# Antibody replacements at a helical surface of a nucleotidyltransferase domain

The surface covered by this antibody is mostly helical, with loops at its margins, and it mixes exposed hydrophobic side chains with small residues and acidic groups. It belongs to a nucleotidyltransferase domain-containing protein from Eggerthellales. All structures and binding effects described here are computed, not measured.

Target sequence: MLQLNDIAEVTKSIASDFDIERIYLFGSYARNEATEASDIDLCLETGSTFSLFNAGAFVSALEDSLNIPIDMVSQDGLYEFAYKGYLRDRVLLYERGR

Starting antibody Fv: VH: QVQLQESGPGLVKPSETLSLTCTVSGFKSPKPVIHWVRQAPGKGLEWLGVITYNGQTYYNTPFTSRLTISVDTSKNQFSLKLSSVTAADTAVYYCARQKASWFDHWGQGTLVTVSS VL: EIVLTQSPDFQSVTPKEKVTITCRASQSVEDFLHWYQQKPDQSPKLLIKHASTLYSGIPSRFSGSGSGTDFTLTINSLEAEDAATYYCQQGYGYIITFGQGTKLEIK

Predicted starting complex, target first:
């Protein structure tokens, strides 16, 4: 089971090649409750050129490096029922320019 | 070791459907994003389209009516079908893996000749 | 569609000379512009990503510059093995495009 530092280092390295503004970790990995069956849950804030196939390429690159399934959502996909838990739990993994 | 391998018939008759397969292995992720690119003899590279592992496709504008790209996730096989071919479709056909906004792995290419 | 126009189409160059190839985009692609080398009967090989970043394993005599619409690939001290066709590629839009290519030959 990967540690937060390992996830952050790989995520930063890969994200810098994409039109991504910020990436937050949430879910069981962010809460330190992950098991061998857990996915890594990421929320992306993206730039204007970030397409659905760029999203697929990003997920593929992360899974190739981390060997753990990635569940990715956009910030718009988290409104309503998930939003409070996301804000409470989230950990910033990557921000462009930082 | 990562490999992309194009396969299919080398000769196709005009008006028929060109059909190719790209077999992908060696990536740890089960969700590679695969593009098709072709190159007519003596000409430049021409992007045809892309498919994500969940089946979403984007096609280059001239090909939208003739091109179908699909994936068989159980076999890690990506397929290209191009209908109503002419001599202008004679080319080497490549599959390529998208890493970010560039292609880091390419197949060796397969020549398809459209001739009577 | 984003059109990439390379210059020149063809260049014959003496070994050890400096070579400059340009790529002009019809609209801004920011730094989502990449360069490939293709030798006869081979698949393209990535040289430069994001306009100026040398890809792993590529000799330091290759360099790239530019952003927006005007981009340059430079080969310092050309070697015989650099005889090839060079392509720029943009990954900014949803439709991927390549420049028409620049063929380099060694005198």
């Amino acid at each position: 089971m990967l540690q937060l530092n390992d996830i952050a280092e790989v995520t930063k390295s890969i994200a810098s090649d994409f039109d991504i503004e910020r990436i937050y970790l949430f879910g069981s990995y962010a809460r330190n409750e992950a098991t061998e069956a857990s996915d890594i849950d990421l929320c992306l804030e993206t730039g204007s050129t970030f397409s659905l196939f760029n999203a697929g390429a990003f997920v593929s690159a992360l899974e190739d490096s981390l060997n753990i399934p990635i569940d990715m959502v956009s910030q718009d996909g988290l409104y309503e029922f998930a939003y409070k838990g996301y804000l409470r739990d989230r950990v910033l993994l990557y921000e462009r320019g930082r | 070791q990562v490999q992309l391998q194009e396969s299919g018939p080398g000769l196709v008759k005009p008006s028929e459907t060109l059909s190719l397969t790209c077999t992908v292995s060696g990536f740890k992720s089960p969700k590679p994003v695969i593009h098709w690119v072709r190159q007519a003899p003596g000409k430049g590279l021409e992007w045809l389209g892309v498919i994500t592992y969940n089946g979403q496709t984007y096609y280059n504008t001239p090909f939208t009516s003739r091109l179908t790209i699909s994936v068989d996730t159980s076999k890690n096989q990506f397929s290209l079908k191009l209908s109503s071919v002419t001599a202008a479709d004679t080319a080497v056909y490549y599959c390529a893996r998208q890493k970010a906004s560039w292609f880091d792995h390419w197949g060796q290419g397969t020549l398809v000749t459209v001739s009577s | 569609e984003i059109v990439l126009t390379q210059s020149p189409d063809f260049q014959s160059v003496t070994p050890k000379e400096k070579v400059t190839i340009t790529c002009r985009a019809s609209q801004s692609v920011e730094d989502f512009l990449h360069w490939y080398q293709q030798k006869p009967d081979q698949s393209p090989k990535l040289l430069i990503k994001h306009a100026s970043t040398l890809y792993s394993g590529i000799p330091s005599r290759f360099s790239g510059s530019g952003s927006g619409t005007d981009f340059t690939l430079t080969i310092n001290s050309l070697e015989a093995e650099d005889a090839a066709t060079y392509y720029c590629q943009q990954g900014y839009g949803y439709i991927i495009t390549f420049g028409q290519g620049t063929k380099l030959e060694i005198k």

HC and LC mark residues of the antibody's heavy and light chains, each numbered sequentially. Every mutant is made from the best design so far and compared with it.

## 1. HC p.Val33Ile

HC Val33, in CDR-H1, rests against target Gly56 and Ala57. Should the binder carry isoleucine here, its predicted affinity falls sharply. No reliable bound pose emerges. These small target residues let the antibody come close to the helix, probably leaving no room for an extra carbon.

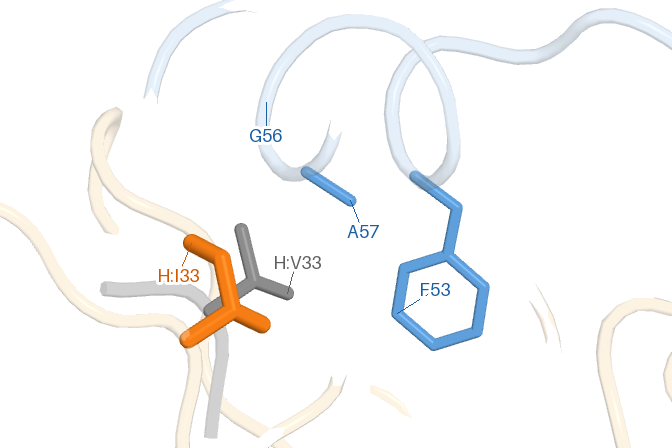
HC p.Val33Ile beside target Phe53, Gly56 and Ala57, with the old side chain gray, the new one orange and target residues blue. These views use one predicted model apiece and draw its polar contacts as dashes; the text goes by what most predictions agree on, which may be fewer bonds.

## 2. HC p.Trp102Tyr

HC Trp102, in CDR-H3, lies against target Asp17. Set against the best design so far, the tyrosine mutant is predicted to bind far less well. Its placement is uncertain, but a single ring may be unable to fill the space the indole occupies.

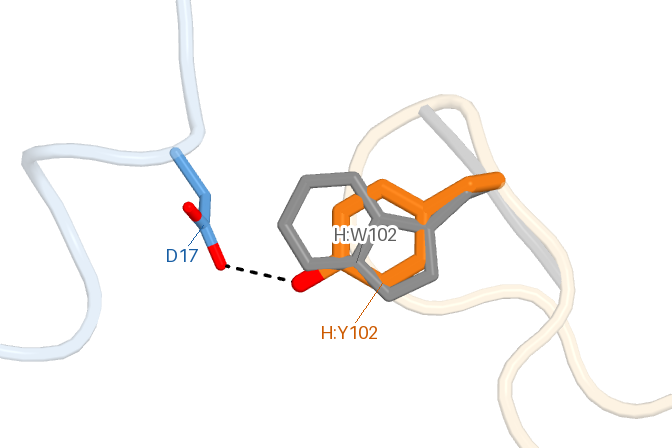
HC p.Trp102Tyr beside target Asp17.

## 3. HC p.Ser29Tyr

HC Ser29, in CDR-H1, touches target Ser60 and Glu63, hydrogen-bonds to Glu63 and has a backbone hydrogen bond with Asp64. Much weaker binding is computed for tyrosine. The complex has no well-defined arrangement, perhaps because the ring is too bulky for this close polar contact.

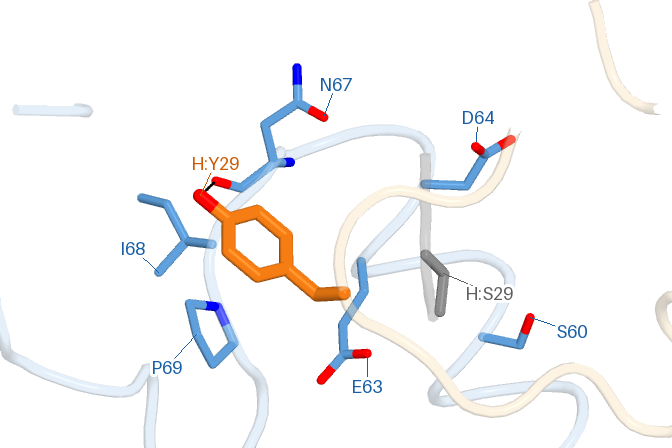
HC p.Ser29Tyr with target residues including Ser60, Glu63 and Asp64.

## 4. HC p.Val50Tyr

HC Val50, in CDR-H2, is among the side chains surrounding target Phe53. The change to tyrosine greatly decreases predicted affinity. No dependable contacts can be read, though a large ring plausibly crowds the space that target Phe53 needs.

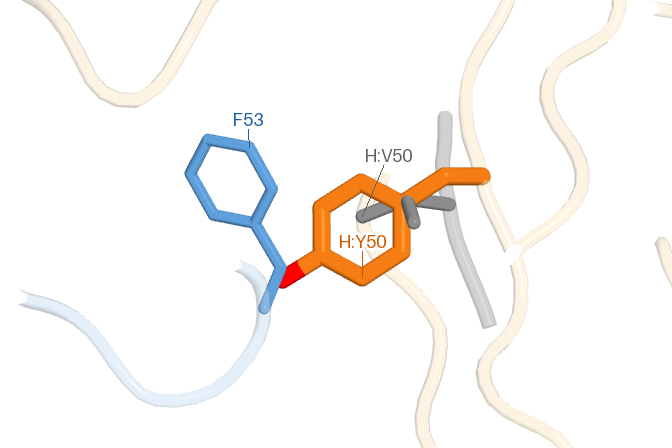
HC p.Val50Tyr beside target Phe53.

## 5. HC p.Gln98Leu

HC Gln98, in CDR-H3, contacts target Phe53 and Ala57. With leucine, modelled affinity is greatly diminished, and the pose is unresolved. Although both target partners are nonpolar, the glutamine amide may help hold the antibody loop in shape, a role leucine could not take over.

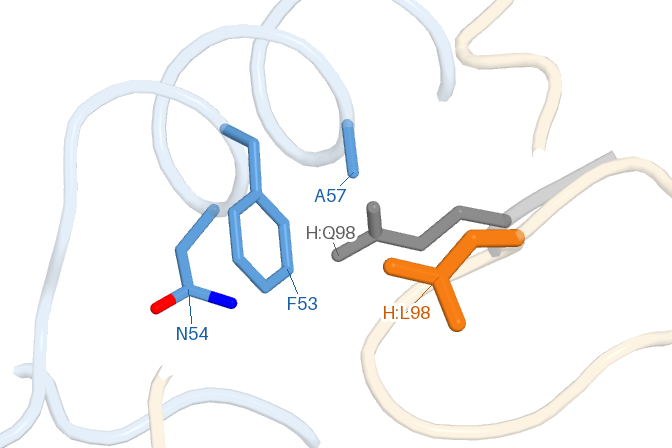
HC p.Gln98Leu with target Phe53, Asn54 and Ala57.

## 6. HC p.Ser29Lys

Lysine replaces HC Ser29, the small polar neighbour of target Ser60, Glu63 and Asp64. This mutant's predicted binding is far weaker than that of the best design so far, and no convincing complex results. A positive charge looks attractive beside acidic residues, but size and hydrogen-bond geometry seem to matter more here.

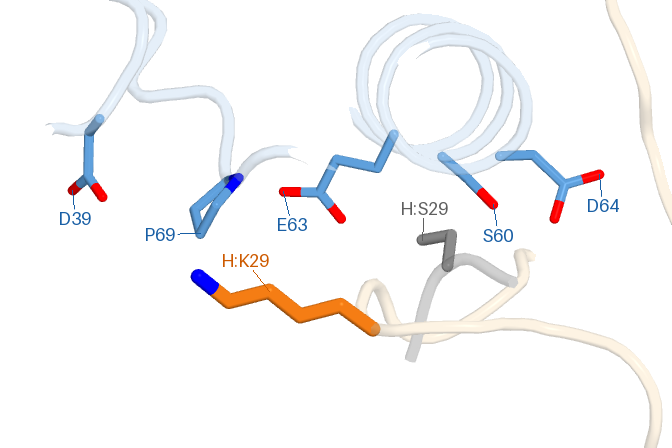
HC p.Ser29Lys laid onto the earlier design's pose, with target residues including Ser60, Glu63 and Asp64.

## 7. HC p.Ser29Gly

Glycine takes the place of HC Ser29, which hydrogen-bonds to target Glu63 and Asp64. With this replacement, affinity is expected to drop steeply. The binder again cannot be placed reliably. Glycine lacks the hydroxyl and adds flexibility, so together with tyrosine and lysine it suggests a need for a side chain both small and polar.

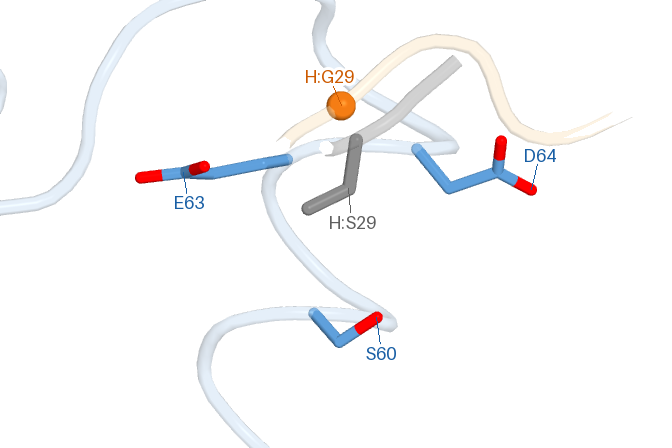
HC p.Ser29Gly with target Ser60, Glu63 and Asp64.

## 8. HC p.Gln56Ile

HC Gln56, in CDR-H2, only grazes target Leu52. Against the best design so far, still the starting antibody, the isoleucine mutant shows superior predicted binding.

HC Ile56 packs against target Leu52 and Phe53, while HC His35 and HC Gln98 lose their contacts with Phe53. Covering the exposed hydrophobic pair with a branched nonpolar side chain apparently outweighs those losses. This replacement is carried forward.

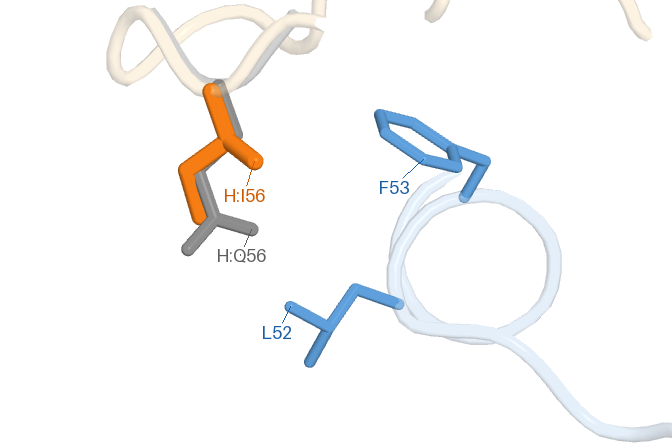
HC p.Gln56Ile beside target Leu52 and Phe53.

## 9. HC p.Lys31His

HC Lys31, in CDR-H1, lies along target Glu63 and forms a salt bridge with it. Essentially unaltered binding is computed for histidine.

HC His31 hydrogen-bonds to target Glu63 and has a backbone hydrogen bond with Ser60. Elsewhere, HC Ser29 gains a hydrogen bond to target Ser60, and HC Gln98 regains contact with target Phe53 as HC Ile56 loses it. The new hydrogen bonds may compensate for the salt bridge. Lysine stays.

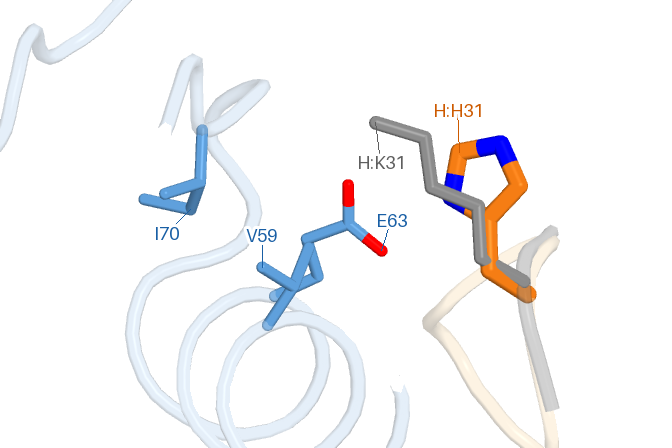
HC p.Lys31His with target Val59, Glu63 and Ile70.

## 10. HC p.Trp102Phe

Phenylalanine replaces HC Trp102, whose indole meets target Asp17. The change strongly decreases predicted affinity and leaves no trustworthy pose. Since tyrosine behaves similarly, its hydroxyl is unlikely to be the problem; the position appears to need the size or shape of tryptophan.

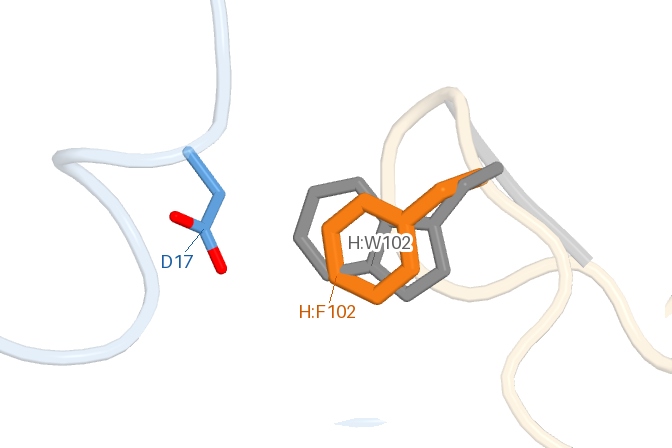
HC p.Trp102Phe beside target Asp17.

## 11. HC p.Val50Tyr

Tyrosine again replaces HC Val50 next to target Phe53, now with HC Ile56 present. Modelled affinity is severely diminished, and the binding geometry is undetermined. The nearby isoleucine does not seem to relieve the suspected crowding.

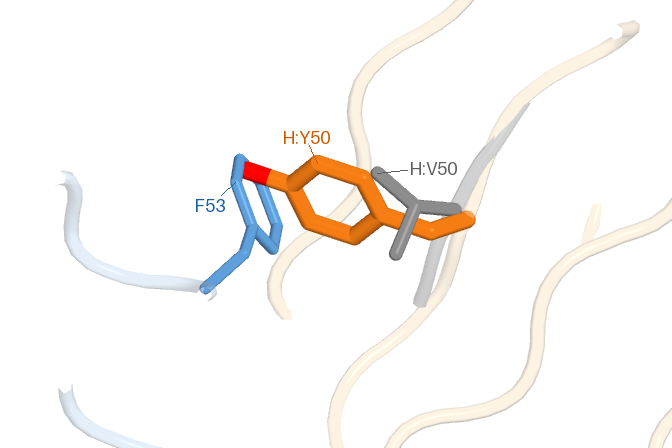
HC p.Val50Tyr laid onto the earlier design's pose, beside target Phe53.

## 12. HC p.Lys99Tyr

HC Lys99, in CDR-H3, makes only glancing contact with target Phe18, Ala57 and Ala61. The tyrosine mutant's predicted binding is stronger than that of the best design so far.

HC Tyr99 settles against target Asp17, Phe18 and Ala61. In addition, HC Ala100 gains a backbone hydrogen bond with target Asn54, and LC Tyr94 picks up packing against target Phe53. A broad, rigid ring probably fills this largely nonpolar spot better than a flexible, charged chain. The replacement is kept alongside HC p.Gln56Ile.

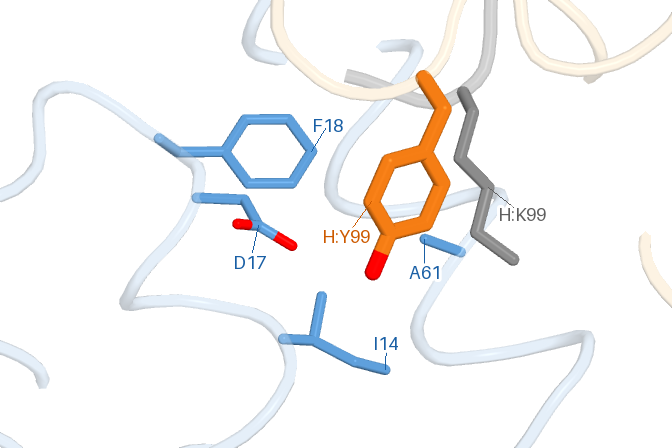
HC p.Lys99Tyr with target Ile14, Asp17, Phe18 and Ala61.

## 13. LC p.Tyr94Leu

LC Tyr94, in CDR-L3, touches target Ser51 and Phe53. Should the binder carry leucine here, its predicted affinity rises.

LC Leu94 keeps the contact with target Phe53 and gives up Ser51, so the contacts alone do not explain the gain. Leucine may simply fit the ring more comfortably. This replacement is also carried forward.

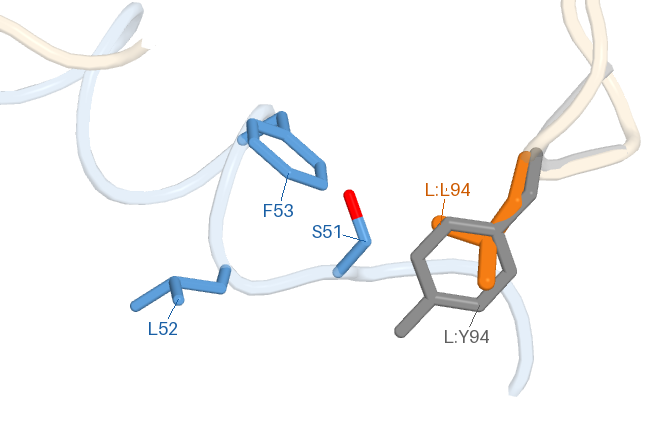
LC p.Tyr94Leu with target Ser51, Leu52 and Phe53.

## 14. HC p.Lys31Leu

Leucine replaces HC Lys31, the salt-bridge partner of target Glu63. Compared with the best design so far, the mutant has inferior predicted binding.

HC Leu31 merely brushes target Ser60. HC Pro30 gains contact with target Glu63, but HC Ser29 loses its hydrogen bonds to target Glu63 and Asp64, and HC Phe27 comes away from Asp64. Given that histidine is tolerated, a polar link to target Glu63 probably steadies this loop. Lysine is retained.

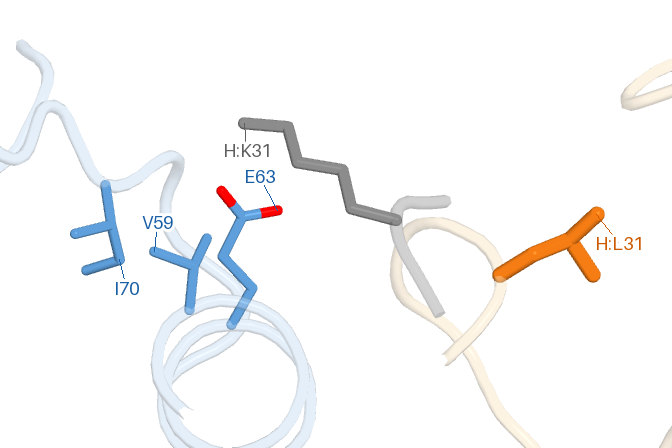
HC p.Lys31Leu with target Val59, Glu63 and Ile70.

## 15. HC p.Phe27Asn

HC Phe27, in CDR-H1, leans on target Asp64. About the same binding is computed for asparagine. HC Asn27 makes no lasting target contact, which suggests that the ring contributes little against this acidic residue. The replacement is not adopted.

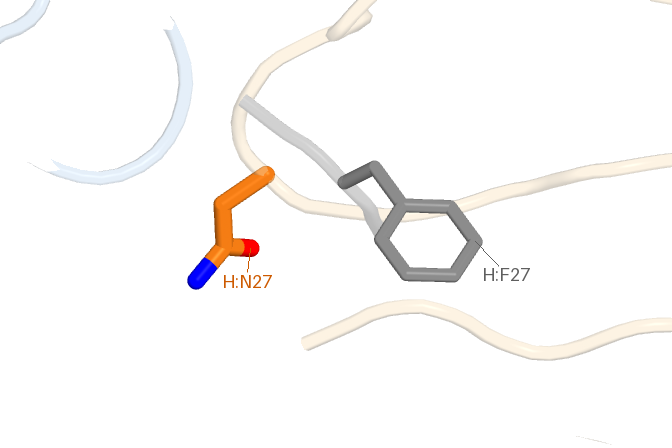
HC p.Phe27Asn with the old binder laid onto the new pose and no target residue close enough to draw.

## 16. HC p.Phe27Gly

Glycine replaces HC Phe27, the ring beside target Asp64. The change does not appreciably alter predicted affinity.

HC Gly27 has no persistent target contact, and the loop's other contacts shift. HC Lys28 loses its backbone hydrogen bond with target Asp64, and HC Ser29 loses its hold on target Glu63. Meanwhile, HC Pro30 gains packing against target Glu63 and Asp64 and a backbone hydrogen bond with Ser60. These changes may offset one another, and the ring again appears dispensable. The best design so far is unchanged.

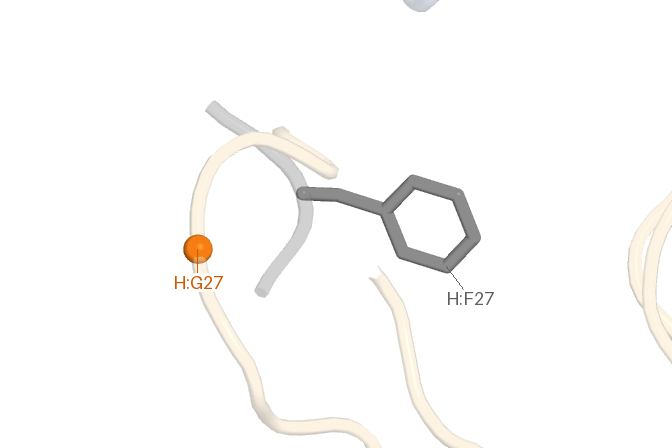
HC p.Phe27Gly with the old binder laid onto the new pose and no target residue near enough to show.

## What this target wants from a binder

The best design overall carries HC p.Gln56Ile + HC p.Lys99Tyr + LC p.Tyr94Leu. It has a well-defined modelled interface and is predicted to bind far better than the starting antibody.

Final sequence: VH: QVQLQESGPGLVKPSETLSLTCTVSGFKSPKPVIHWVRQAPGKGLEWLGVITYNGITYYNTPFTSRLTISVDTSKNQFSLKLSSVTAADTAVYYCARQYASWFDHWGQGTLVTVSS VL: EIVLTQSPDFQSVTPKEKVTITCRASQSVEDFLHWYQQKPDQSPKLLIKHASTLYSGIPSRFSGSGSGTDFTLTINSLEAEDAATYYCQQGYGLIITFGQGTKLEIK

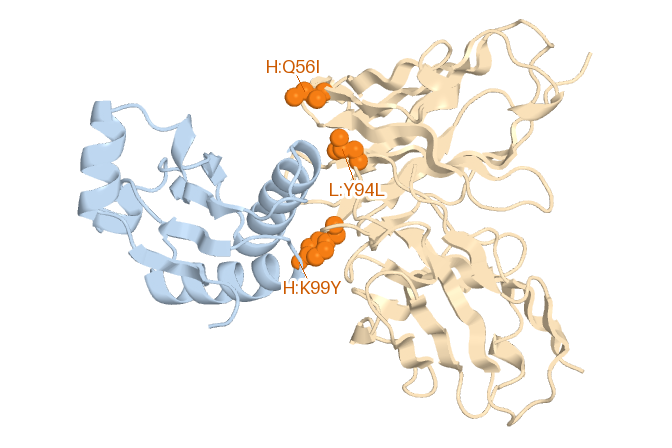
The whole final complex, with the target pale blue, the binder pale orange and the side chains that differ from the start as orange spheres.

Around target Leu52 and Phe53, the predictions favor branched nonpolar side chains at HC Ile56 and LC Leu94, alongside HC Val33, Val50, Thr52 and Tyr58. Near target Asp17, Phe18 and Ala61, they favor an aromatic ring at HC Tyr99 and the full indole of HC Trp102. LC Lys49 and HC Arg97 form modelled salt bridges with target Asp17 and Asp64, respectively, though no mutant tests them.

Along target Ser60, Glu63 and Asp64, the predictions favor the small, polar HC Ser29 and a hydrogen-bond donor, lysine or histidine, at HC position 31. HC position 27 tolerates much smaller residues.

The predictions argue against enlarging HC Val33 or Val50, shrinking HC Trp102, replacing HC Ser29, or putting leucine in place of HC Lys31 or Gln98. Added packing appears most useful where the original side chain scarcely reaches the target.